The target, a phage gp6-like head-tail connector protein from Bacillota: MDELLKKLKDRLHILHNDEDEQLKQLLSSSIFSLKNQCGYFDETTNLLAQELIFERVRYAYNDSLEYFDKNFRTQIINLALSVGEIE

The starting antibody Fv: VH: EVQLVQSGAEVKKPGESLKISCKGSGYDFTTSFIGWVRQMPGKGLEWMGMIFPDSGATRYSPSFQGQVTISADKSITTAYLQWSSLKASDTAMYYCARLGFRRGRYGLDPWGQGTLVTVSS VL: DIVMTQTPLSSPVTLGQPASISCRSSQSLVGFFGITYLSWLQQRPGQPPRLLIYKASNRYSGVPDRFSGSGAGTDFTLKISRVEAEDVGVYYCMQIVDDIATFGGGTKVEIK

Folding the sequences together gives this model.
């Protein structure tokens, strides 16, 4: 979690620690939702999953989560294919 | 054999705390969800929420959010359902069930045997 | 929440005759990948529920072929071609399109 939080903050250009608990909750929520949708992956090693996790957090952080699935449809399908959830 | 074995029946009074358990075996506990289902006497099934035991992340049904706590200890392959202050209306059978990933994900299997919780003054 | 409505509430059936149970959802159960996330469960008296059908129409391992599921979108049916004594119990439809499941109210099948 802490390693993912550092990567997320770098991606979002966040230099302070004031929202760390909120960002951790968004990370946890996004990991849960993507695993529920796409199947099992190790978020510490799967770079495609990390990309999607961080983008989902960005959308949630900016109150735009309702657009995430549509805008990332191809990448979500590719993750699910790569981990064997769909064929 | 994949199994979920739940803790035994409980008889409690209103206001008491309670933590019931669901122990998984025969599969990798960290690669599946565990869901909790309530069945009040003579009533249907109600989804309470689920947990991903590897991370401890949870999702609660809205009517159960803030009413119970779902947790897990992956080192002993066990999920928990707990109340800080029981009410008489919490009298019910409580089931855990596995929600897997892969090709078999789309249903709950297996189910635990259930834990009967009776709360009476 | 997605509301699941089952009919009938009770289905008394003569042994060896068919039974049919309907389940309707308040919205489509077709998920992101085009998969329909509808399951049927059986709960025999005094037992935990067990999985019968997943993805609307697939029989789970060990389920007799007299059980069949059909339907799409928002309307689903469980059929028992010839009811046997061991089929007595309550049947539930269930969805988990997203991360919060909901159940139908249940249909009691009994021998008359």
């Amino acid at each position: 979690m802490d390693e993912l939080l550092k990567k997320l903050k770098d991606r979002l250009h966040i230099l302070h620690n004031d929202e760390d608990e909120q960002l951790k909750q968004l990370l946890s929520s996004s990991i849960f939702s993507l695993k529920n949708q796409c199947g099992y992956f190790d978020e510490t090693t799967n770079l495609l999953a990390q990309e999607l996790i961080f983008e989902r957090v960005r959308y949630a952080y900016n109150d735009s989560l309702e657009y995430f699935d549509k805008n990332f449809r191809t990448q979500i399908i590719n993750l699910a294919l790569s981990v064997g959830e769909i064929e | 054999e994949v199994q979920l074995v739940q803790s035994g029946a409980e008889v409690k009074k209103p206001g008491e705390s309670l933590k019931i358990s669901c122990k998984g075996s025969g599969y990798d506990f960290t690669t599946s969800f565990i869901g909790w289902v309530r069945q009040m006497p003579g009533k249907g099934l109600e989804w309470m929420g689920m947990i991903f035991p590897d991370s401890g992340a949870t999702r609660y049904s809205p009517s159960f959010q803030g009413q119970v706590t779902i947790s897990a200890d992956k080192s002993i392959t066990t999920a928990y359902l707990q109340w800080s202050s029981l009410k008489a209306s919490d009298t019910a059978m409580y089931y855990c069930a596995r929600l897997g990933f892969r090709r078999g994900r789309y249903g709950l299997d297996p189910w635990g045997q259930g834990t009967l919780v009776t709360v009476s003054s | 929440d997605i509301v699941m409505t089952q009919t009938p509430l009770s289905s008394p059936v003569t042994l060896g005759q068919p039974a049919s149970i309907s389940c309707r959802s308040s919205q489509s159960l077709v998920g992101f990948f085009g998969i329909t996330y509808l399951s049927w469960l059986q709960q025999r008296p005094g037992q935990p529920p067990r999985l019968l059908i997943y993805k609307a129409s697939n029989r789970y391992s060990g389920v007799p072929d007299r059980f069949s599921g059909s339907g799409a979108g928002t309307d689903f049916t469980l059929k028992i071609s010839r009811v046997e004594a061991e089929d007595v119990g309550v049947y539930y439809c269930m969805q988990i399109v997203d991360d919060i499941a909901t159940f139908g109210g249940g249909t009691k099948v009994e021998i008359k």

The site is largely helical. One stretch of the target presents Ser28, Ser29, Phe32, Lys35 and Asn36, then runs into a loop bearing Tyr40. Another offers hydrophobic Ile76, Ile77 and Ala80, followed by a loop with Glu85. Numbering is sequential along each chain, without an antibody scheme.

All structures and outcomes here are computed predictions about the interface, not measurements. Each round modifies the template, the best design so far.

Q: Would changing heavy-chain serine 55 to asparagine and light-chain phenylalanine 33 to leucine improve our starting design?

A: Yes, a large predicted improvement, and this becomes the template. Where serine had no steady contact, the longer Asn55 rests against target Ser28 and hydrogen-bonds to its backbone. Leu33 keeps only target Ala80 from the ring's broad patch. This round alone cannot divide the credit.

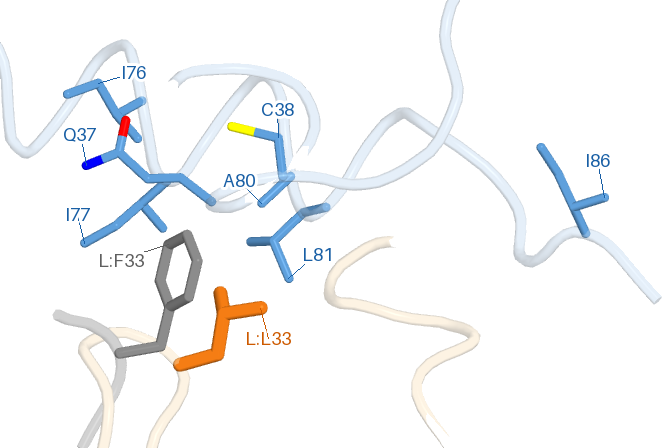
Light-chain phenylalanine 33 (gray) to leucine (orange), with target residues including Ile77 and Ala80 in blue. These views use one predicted model apiece and draw its polar contacts as dashes; the text counts only contacts that most of the models share.

Q: True or not: heavy-chain phenylalanine 33 to tyrosine, with heavy-chain arginine 105 to lysine, would impair recognition?

A: Not true; predicted recognition stays steady, and the template stands. Tyr33 still lies against target Phe32 and Asn36 and adds hydrogen bonds to their backbones, while Lys105 loses arginine's bond to Asn36. Gain and loss may cancel.

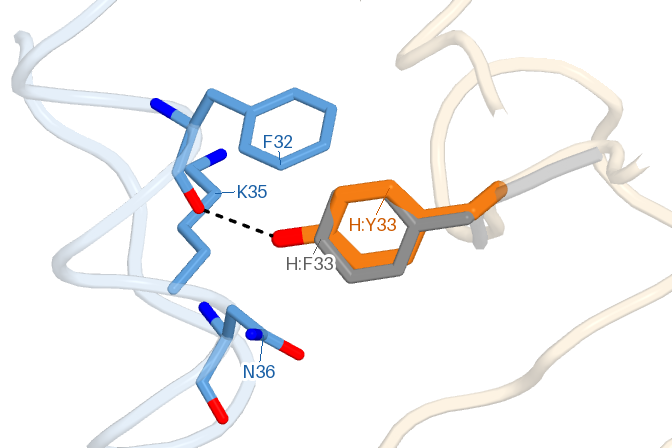
Heavy-chain phenylalanine 33 to tyrosine, beside target Phe32, Lys35 and Asn36.

Q: Is binding lower or higher after heavy-chain phenylalanine 101 to valine?

A: Neither; it is modelled as essentially the same, so we keep the template. Valine gives up target Lys35 but holds Gly39 and Tyr40, suggesting that a ring is optional here.

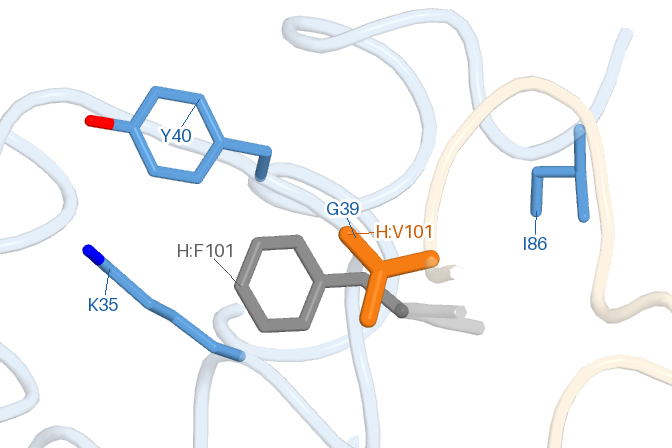
Heavy-chain phenylalanine 101 to valine, near target Lys35, Gly39 and Tyr40.

Q: Is binding worse or better with heavy-chain alanine 57 to tryptophan and heavy-chain arginine 102 to histidine?

A: Far worse, in the prediction. Trp57 trades target Phe32 for Gln25. His102 loses arginine's hold on target Asn36 and Gln37 and merely grazes Tyr40. The antibody shifts, and heavy-chain Phe52 leaves target Phe32 and Lys35, perhaps because tryptophan overfills alanine's space.

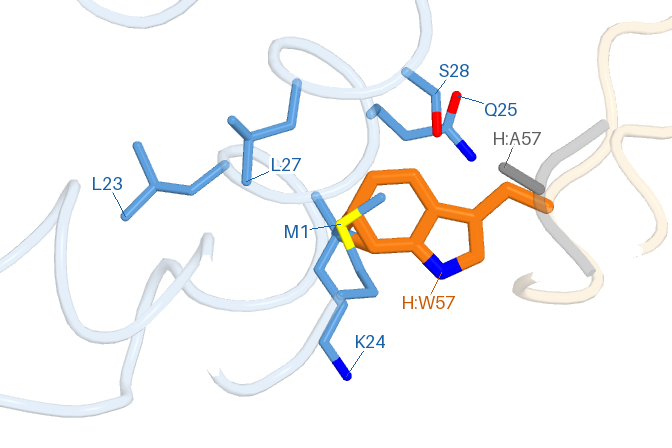
Heavy-chain alanine 57 to tryptophan near target Gln25 and Ser28, with the old binder laid onto the new pose.

Q: In which direction does heavy-chain glycine 104 to serine push binding?

A: Nowhere; predicted binding stays put, as does the template. Glycine had no steady partner, and serine only brushes target Glu87.

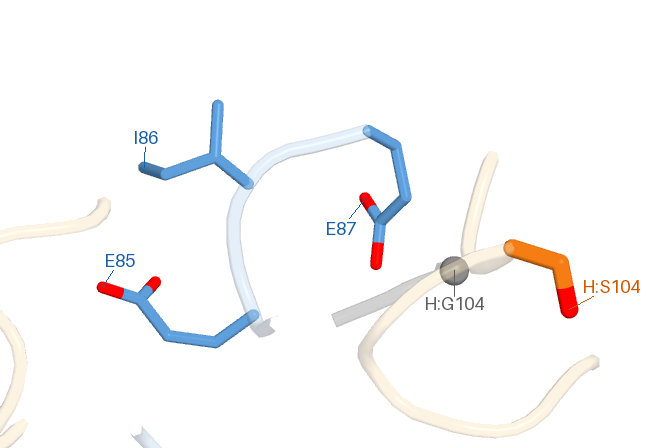
Heavy-chain glycine 104 to serine, near target Glu85, Ile86 and Glu87.

Q: Would swapping the template for the heavy-chain aspartate 54 to leucine variant improve our hit?

A: No, a large predicted setback. Aspartate sits near target Glu43, a like charge, yet removing that repulsion leaves no reliably placed complex. Perhaps the loop needs a polar residue here; the contacts do not settle it.

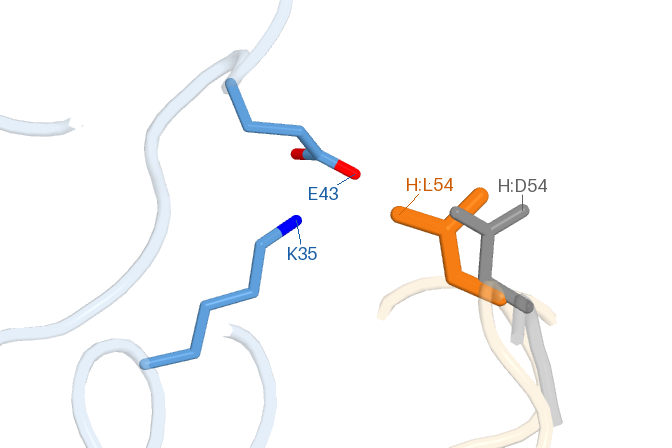
Heavy-chain aspartate 54 to leucine, laid onto the earlier pose near target Lys35 and Glu43.

Q: True or not: heavy-chain phenylalanine 33 to glutamine, with heavy-chain asparagine 55 to histidine, would impair recognition?

A: True; predicted recognition is greatly impaired, and the pose becomes uncertain. The ring lay against target Phe32 and Asn36, and the asparagine bonded to Ser28. Disturbing either could be responsible.

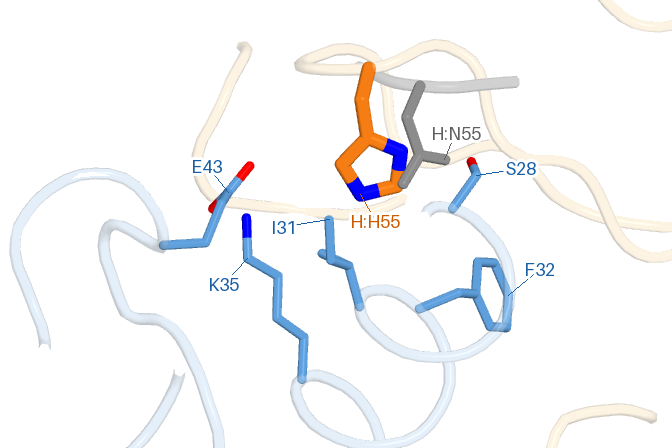
Heavy-chain asparagine 55 to histidine, near target Ser28, Ile31 and Phe32.

Q: Is binding lower or higher after heavy-chain arginine 59 to tyrosine and light-chain phenylalanine 32 to asparagine?

A: Much lower, as computed, with no trustworthy pose. Arginine hydrogen-bonded to target Ser29 and Ser33, while the phenylalanine covered Gln37, Ile76 and Ile77. Rigid tyrosine may miss those bonds, and polar asparagine probably suits the isoleucines poorly.

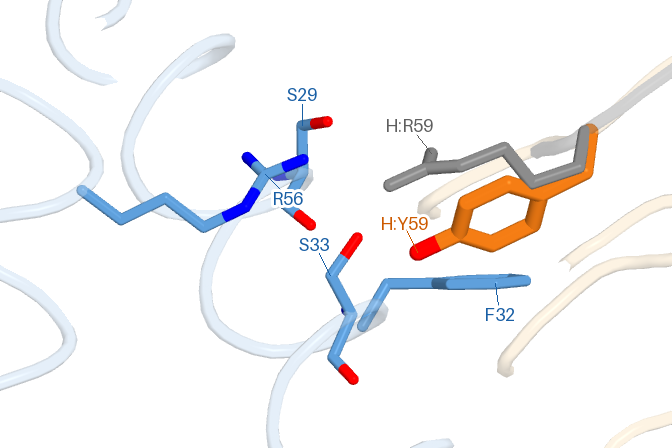
Heavy-chain arginine 59 to tyrosine, laid onto the earlier pose near target Ser29, Ser33 and Arg56.

Q: Is binding worse or better with heavy-chain arginine 98 to histidine and heavy-chain phenylalanine 101 to methionine?

A: Better, by prediction, and both enter the template. Met101 touches target Lys35, Gly39 and Tyr40 just as the ring did, and heavy-chain Thr31 regains Tyr40. Neither residue at 98 makes steady target contact. Flexible methionine may fit better, or histidine may adjust the loop; we cannot separate them.

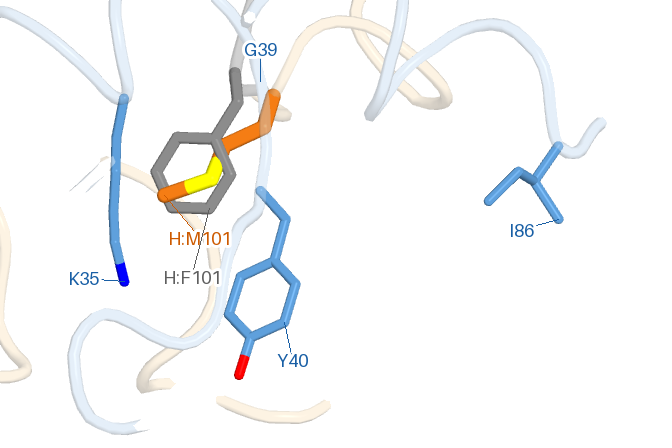
Heavy-chain phenylalanine 101 to methionine, beside target Lys35, Gly39 and Tyr40.

Q: In which direction do heavy-chain alanine 57 to aspartate and heavy-chain arginine 102 to serine push binding?

A: Sharply downward in the model, which finds no dependable arrangement. Alanine nestled against target Ser28 and Phe32, where a charge may be costly to bury. Arginine reached target Cys38 and the Ala80 backbone, probably too far for serine.

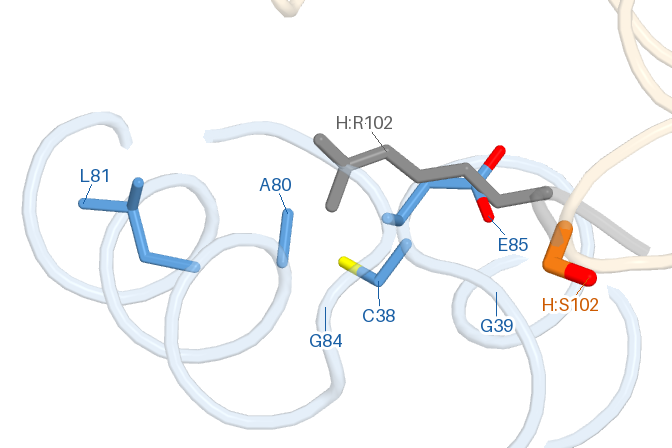
Heavy-chain arginine 102 to serine, near target Cys38, Ala80 and Glu85.

Q: Would changing heavy-chain phenylalanine 33 to tryptophan improve the template?

A: No, a major predicted setback, with the antibody's placement in doubt. Phenylalanine fits among target Phe32, Lys35 and Asn36. Since tyrosine was tolerated, the double ring is plausibly too bulky.

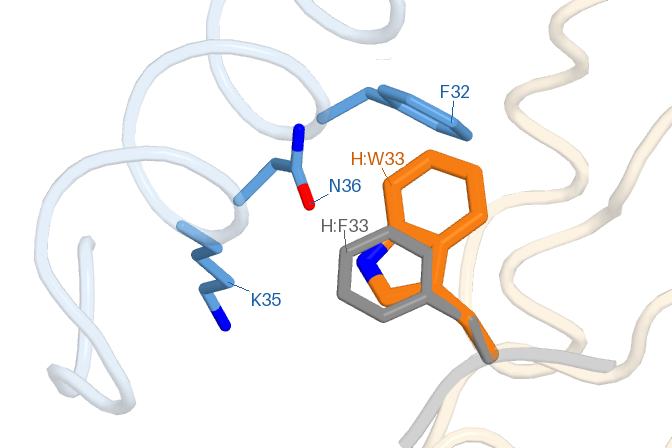
Heavy-chain phenylalanine 33 to tryptophan, laid onto the earlier pose beside target Phe32, Lys35 and Asn36.

Q: True or not: light-chain glycine 31 to asparagine would impair recognition?

A: Not true; recognition is expected to improve, and Asn31 joins the template. Neither residue steadily touches the target, so contacts offer no explanation. Replacing flexible glycine might steady the loop carrying light-chain Phe32 and Leu33.

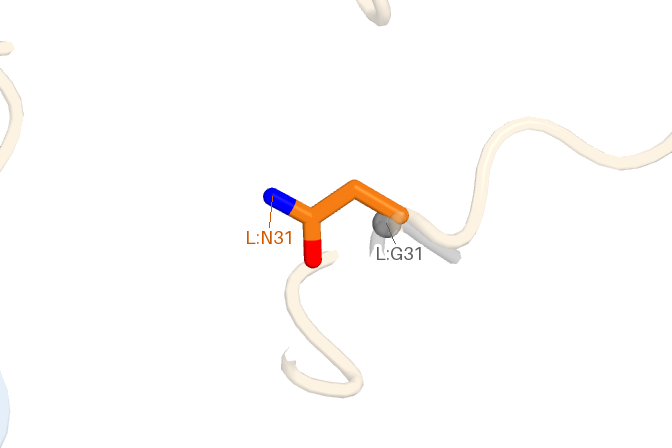
Light-chain glycine 31 to asparagine, with no target residue close enough to draw.

Q: Is binding lower or higher after heavy-chain phenylalanine 33 to methionine and heavy-chain isoleucine 51 to tryptophan?

A: Predicted binding is far lower, and no convincing pose emerges. The ring against target Phe32, Lys35 and Asn36 is gone, while a residue that only skimmed target Phe32 grows much larger. Lost packing and crowding are both plausible.

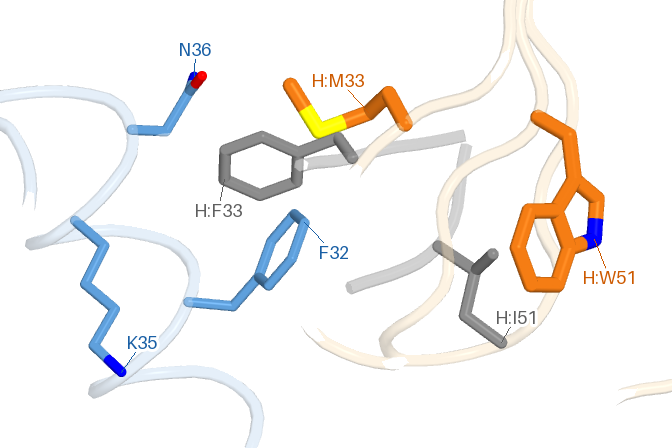
Heavy-chain phenylalanine 33 to methionine and isoleucine 51 to tryptophan, near target Phe32, Lys35 and Asn36.

Q: Is binding worse or better with heavy-chain asparagine 55 to serine?

A: Much worse, as modelled. Serine scarcely reaches target Ser28, and the backbone hydrogen bond disappears. This reversal isolates position 55 and suggests that asparagine contributed substantially in the first round.

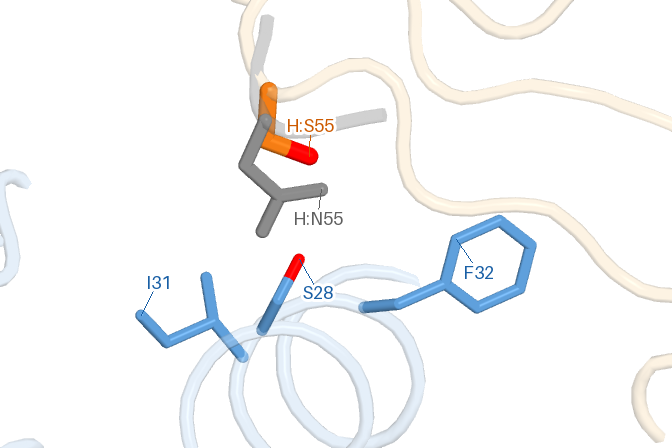
Heavy-chain asparagine 55 to serine, near target Ser28, Ile31 and Phe32.

Q: In which direction do heavy-chain arginine 105 to lysine and light-chain phenylalanine 32 to isoleucine push binding?

A: Steeply downward, by prediction. Lys105 loses the bond to target Asn36, and Ile32 leaves Gln37, Ile76 and Ile77 for Asp69 and Arg73. The pose moves, and heavy-chain Arg59 releases target Ser29. Lysine was tolerated in another pairing, so suspicion falls on the lost ring, without proof.

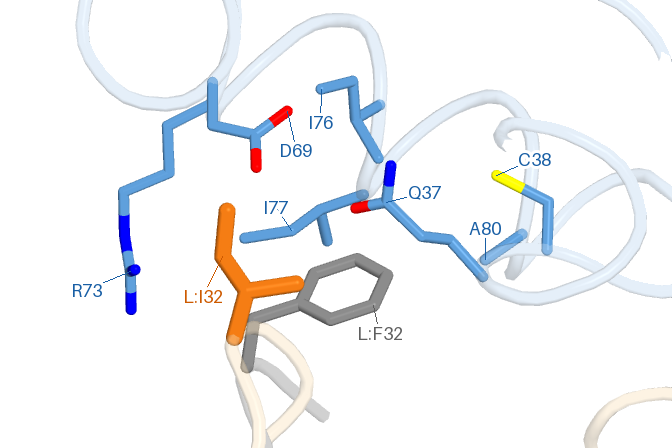
Light-chain phenylalanine 32 to isoleucine, near target Asp69, Arg73, Ile76 and Ile77.

Q: Would swapping the template for the heavy-chain isoleucine 51 to valine variant improve our hit?

A: No, the computed change is lateral, so isoleucine stays. Both residues only graze target Phe32, so trimming a carbon probably costs little.

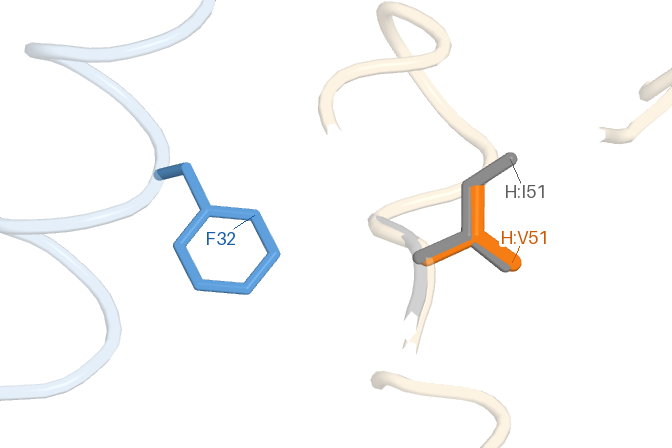
Heavy-chain isoleucine 51 to valine, near target Phe32.

Q: True or not: heavy-chain glycine 100 to isoleucine would impair recognition?

A: True; modelled recognition suffers greatly. Neither residue holds the target, but heavy-chain Met101 slips from target Lys35 and Tyr40 toward Asn36, and heavy-chain Arg102 loses its bond to the target Cys38 backbone. A branched side chain likely distorts the loop.

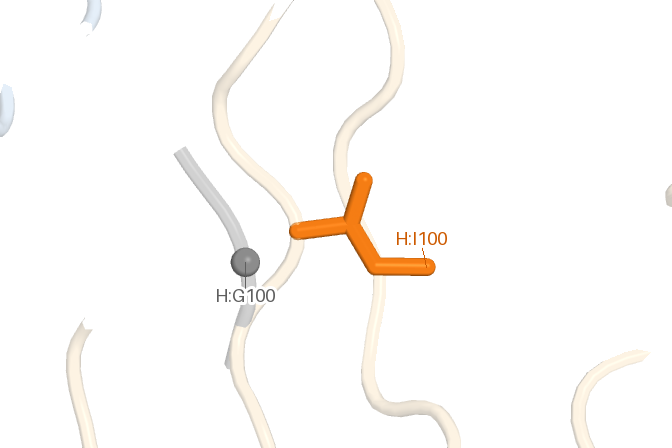
Heavy-chain glycine 100 to isoleucine, with no target residue near enough to show.

Q: Is binding lower or higher after heavy-chain arginine 102 to lysine and light-chain aspartate 98 to leucine?

A: Neither; predicted binding is essentially the same, and the template stands. Arginine bonded to the backbones of target Cys38, Ala80 and Glu85. Lysine, also long and positive, keeps the Ala80 bond and lies against Gly39 and Glu85. Leu98 loses the bond that aspartate's backbone made to target Asn36.

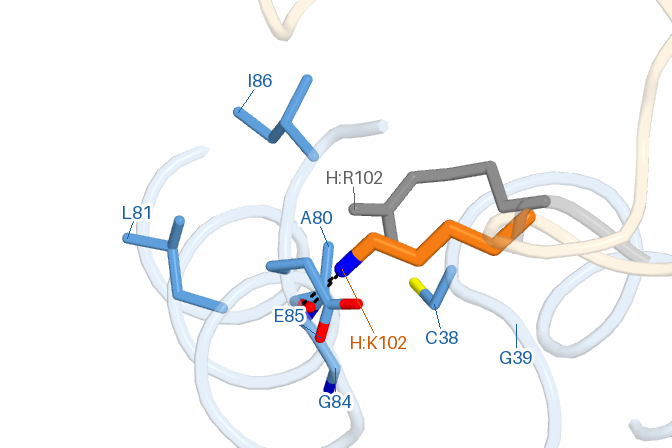
Heavy-chain arginine 102 to lysine, near target Cys38, Ala80 and Glu85.

The best design carries the replacements giving heavy-chain Asn55, His98 and Met101 and light-chain Asn31 and Leu33. It is predicted to bind far better than the start, with a confidently modelled interface.

Its sequence: VH: EVQLVQSGAEVKKPGESLKISCKGSGYDFTTSFIGWVRQMPGKGLEWMGMIFPDNGATRYSPSFQGQVTISADKSITTAYLQWSSLKASDTAMYYCAHLGMRRGRYGLDPWGQGTLVTVSS VL: DIVMTQTPLSSPVTLGQPASISCRSSQSLVNFLGITYLSWLQQRPGQPPRLLIYKASNRYSGVPDRFSGSGAGTDFTLKISRVEAEDVGVYYCMQIVDDIATFGGGTKVEIK

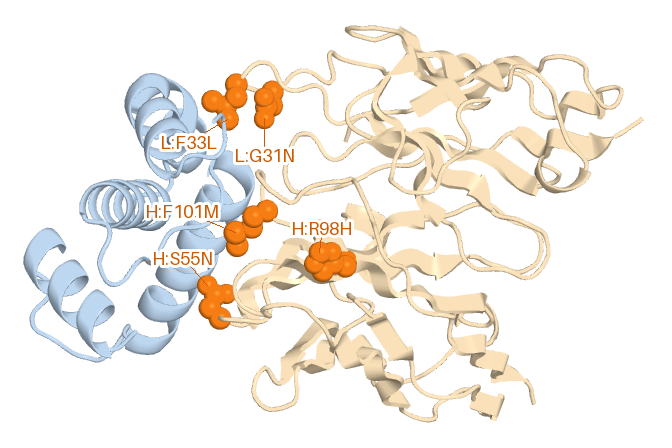
The final complex, target pale blue and binder pale orange, with side chains that differ from the start as orange spheres.

So what does this target want? Around its Phe32, the predictions favor a single aromatic ring at heavy-chain 33, with heavy-chain Met50, Phe52 and small Ala57 alongside. They favor hydrogen-bonding partners along that helix: most clearly heavy-chain Asn55 for target Ser28, and probably heavy-chain Arg59 for target Ser29 and Ser33.

Elsewhere they favor a hydrophobic residue at heavy-chain 101 against target Gly39 and Tyr40. Paired replacements also point to a long, positive side chain at heavy-chain 102 for the target backbone near Ala80, and a ring at light-chain 32 over target Ile76 and Ile77. Away from direct contact, the predictions prefer asparagine at light-chain 31 and glycine at heavy-chain 100.

In the heavy chain, they disfavor tryptophan at 33, leucine at 54, serine at 55, isoleucine at 100 and, less certainly, bulk or charge at 57.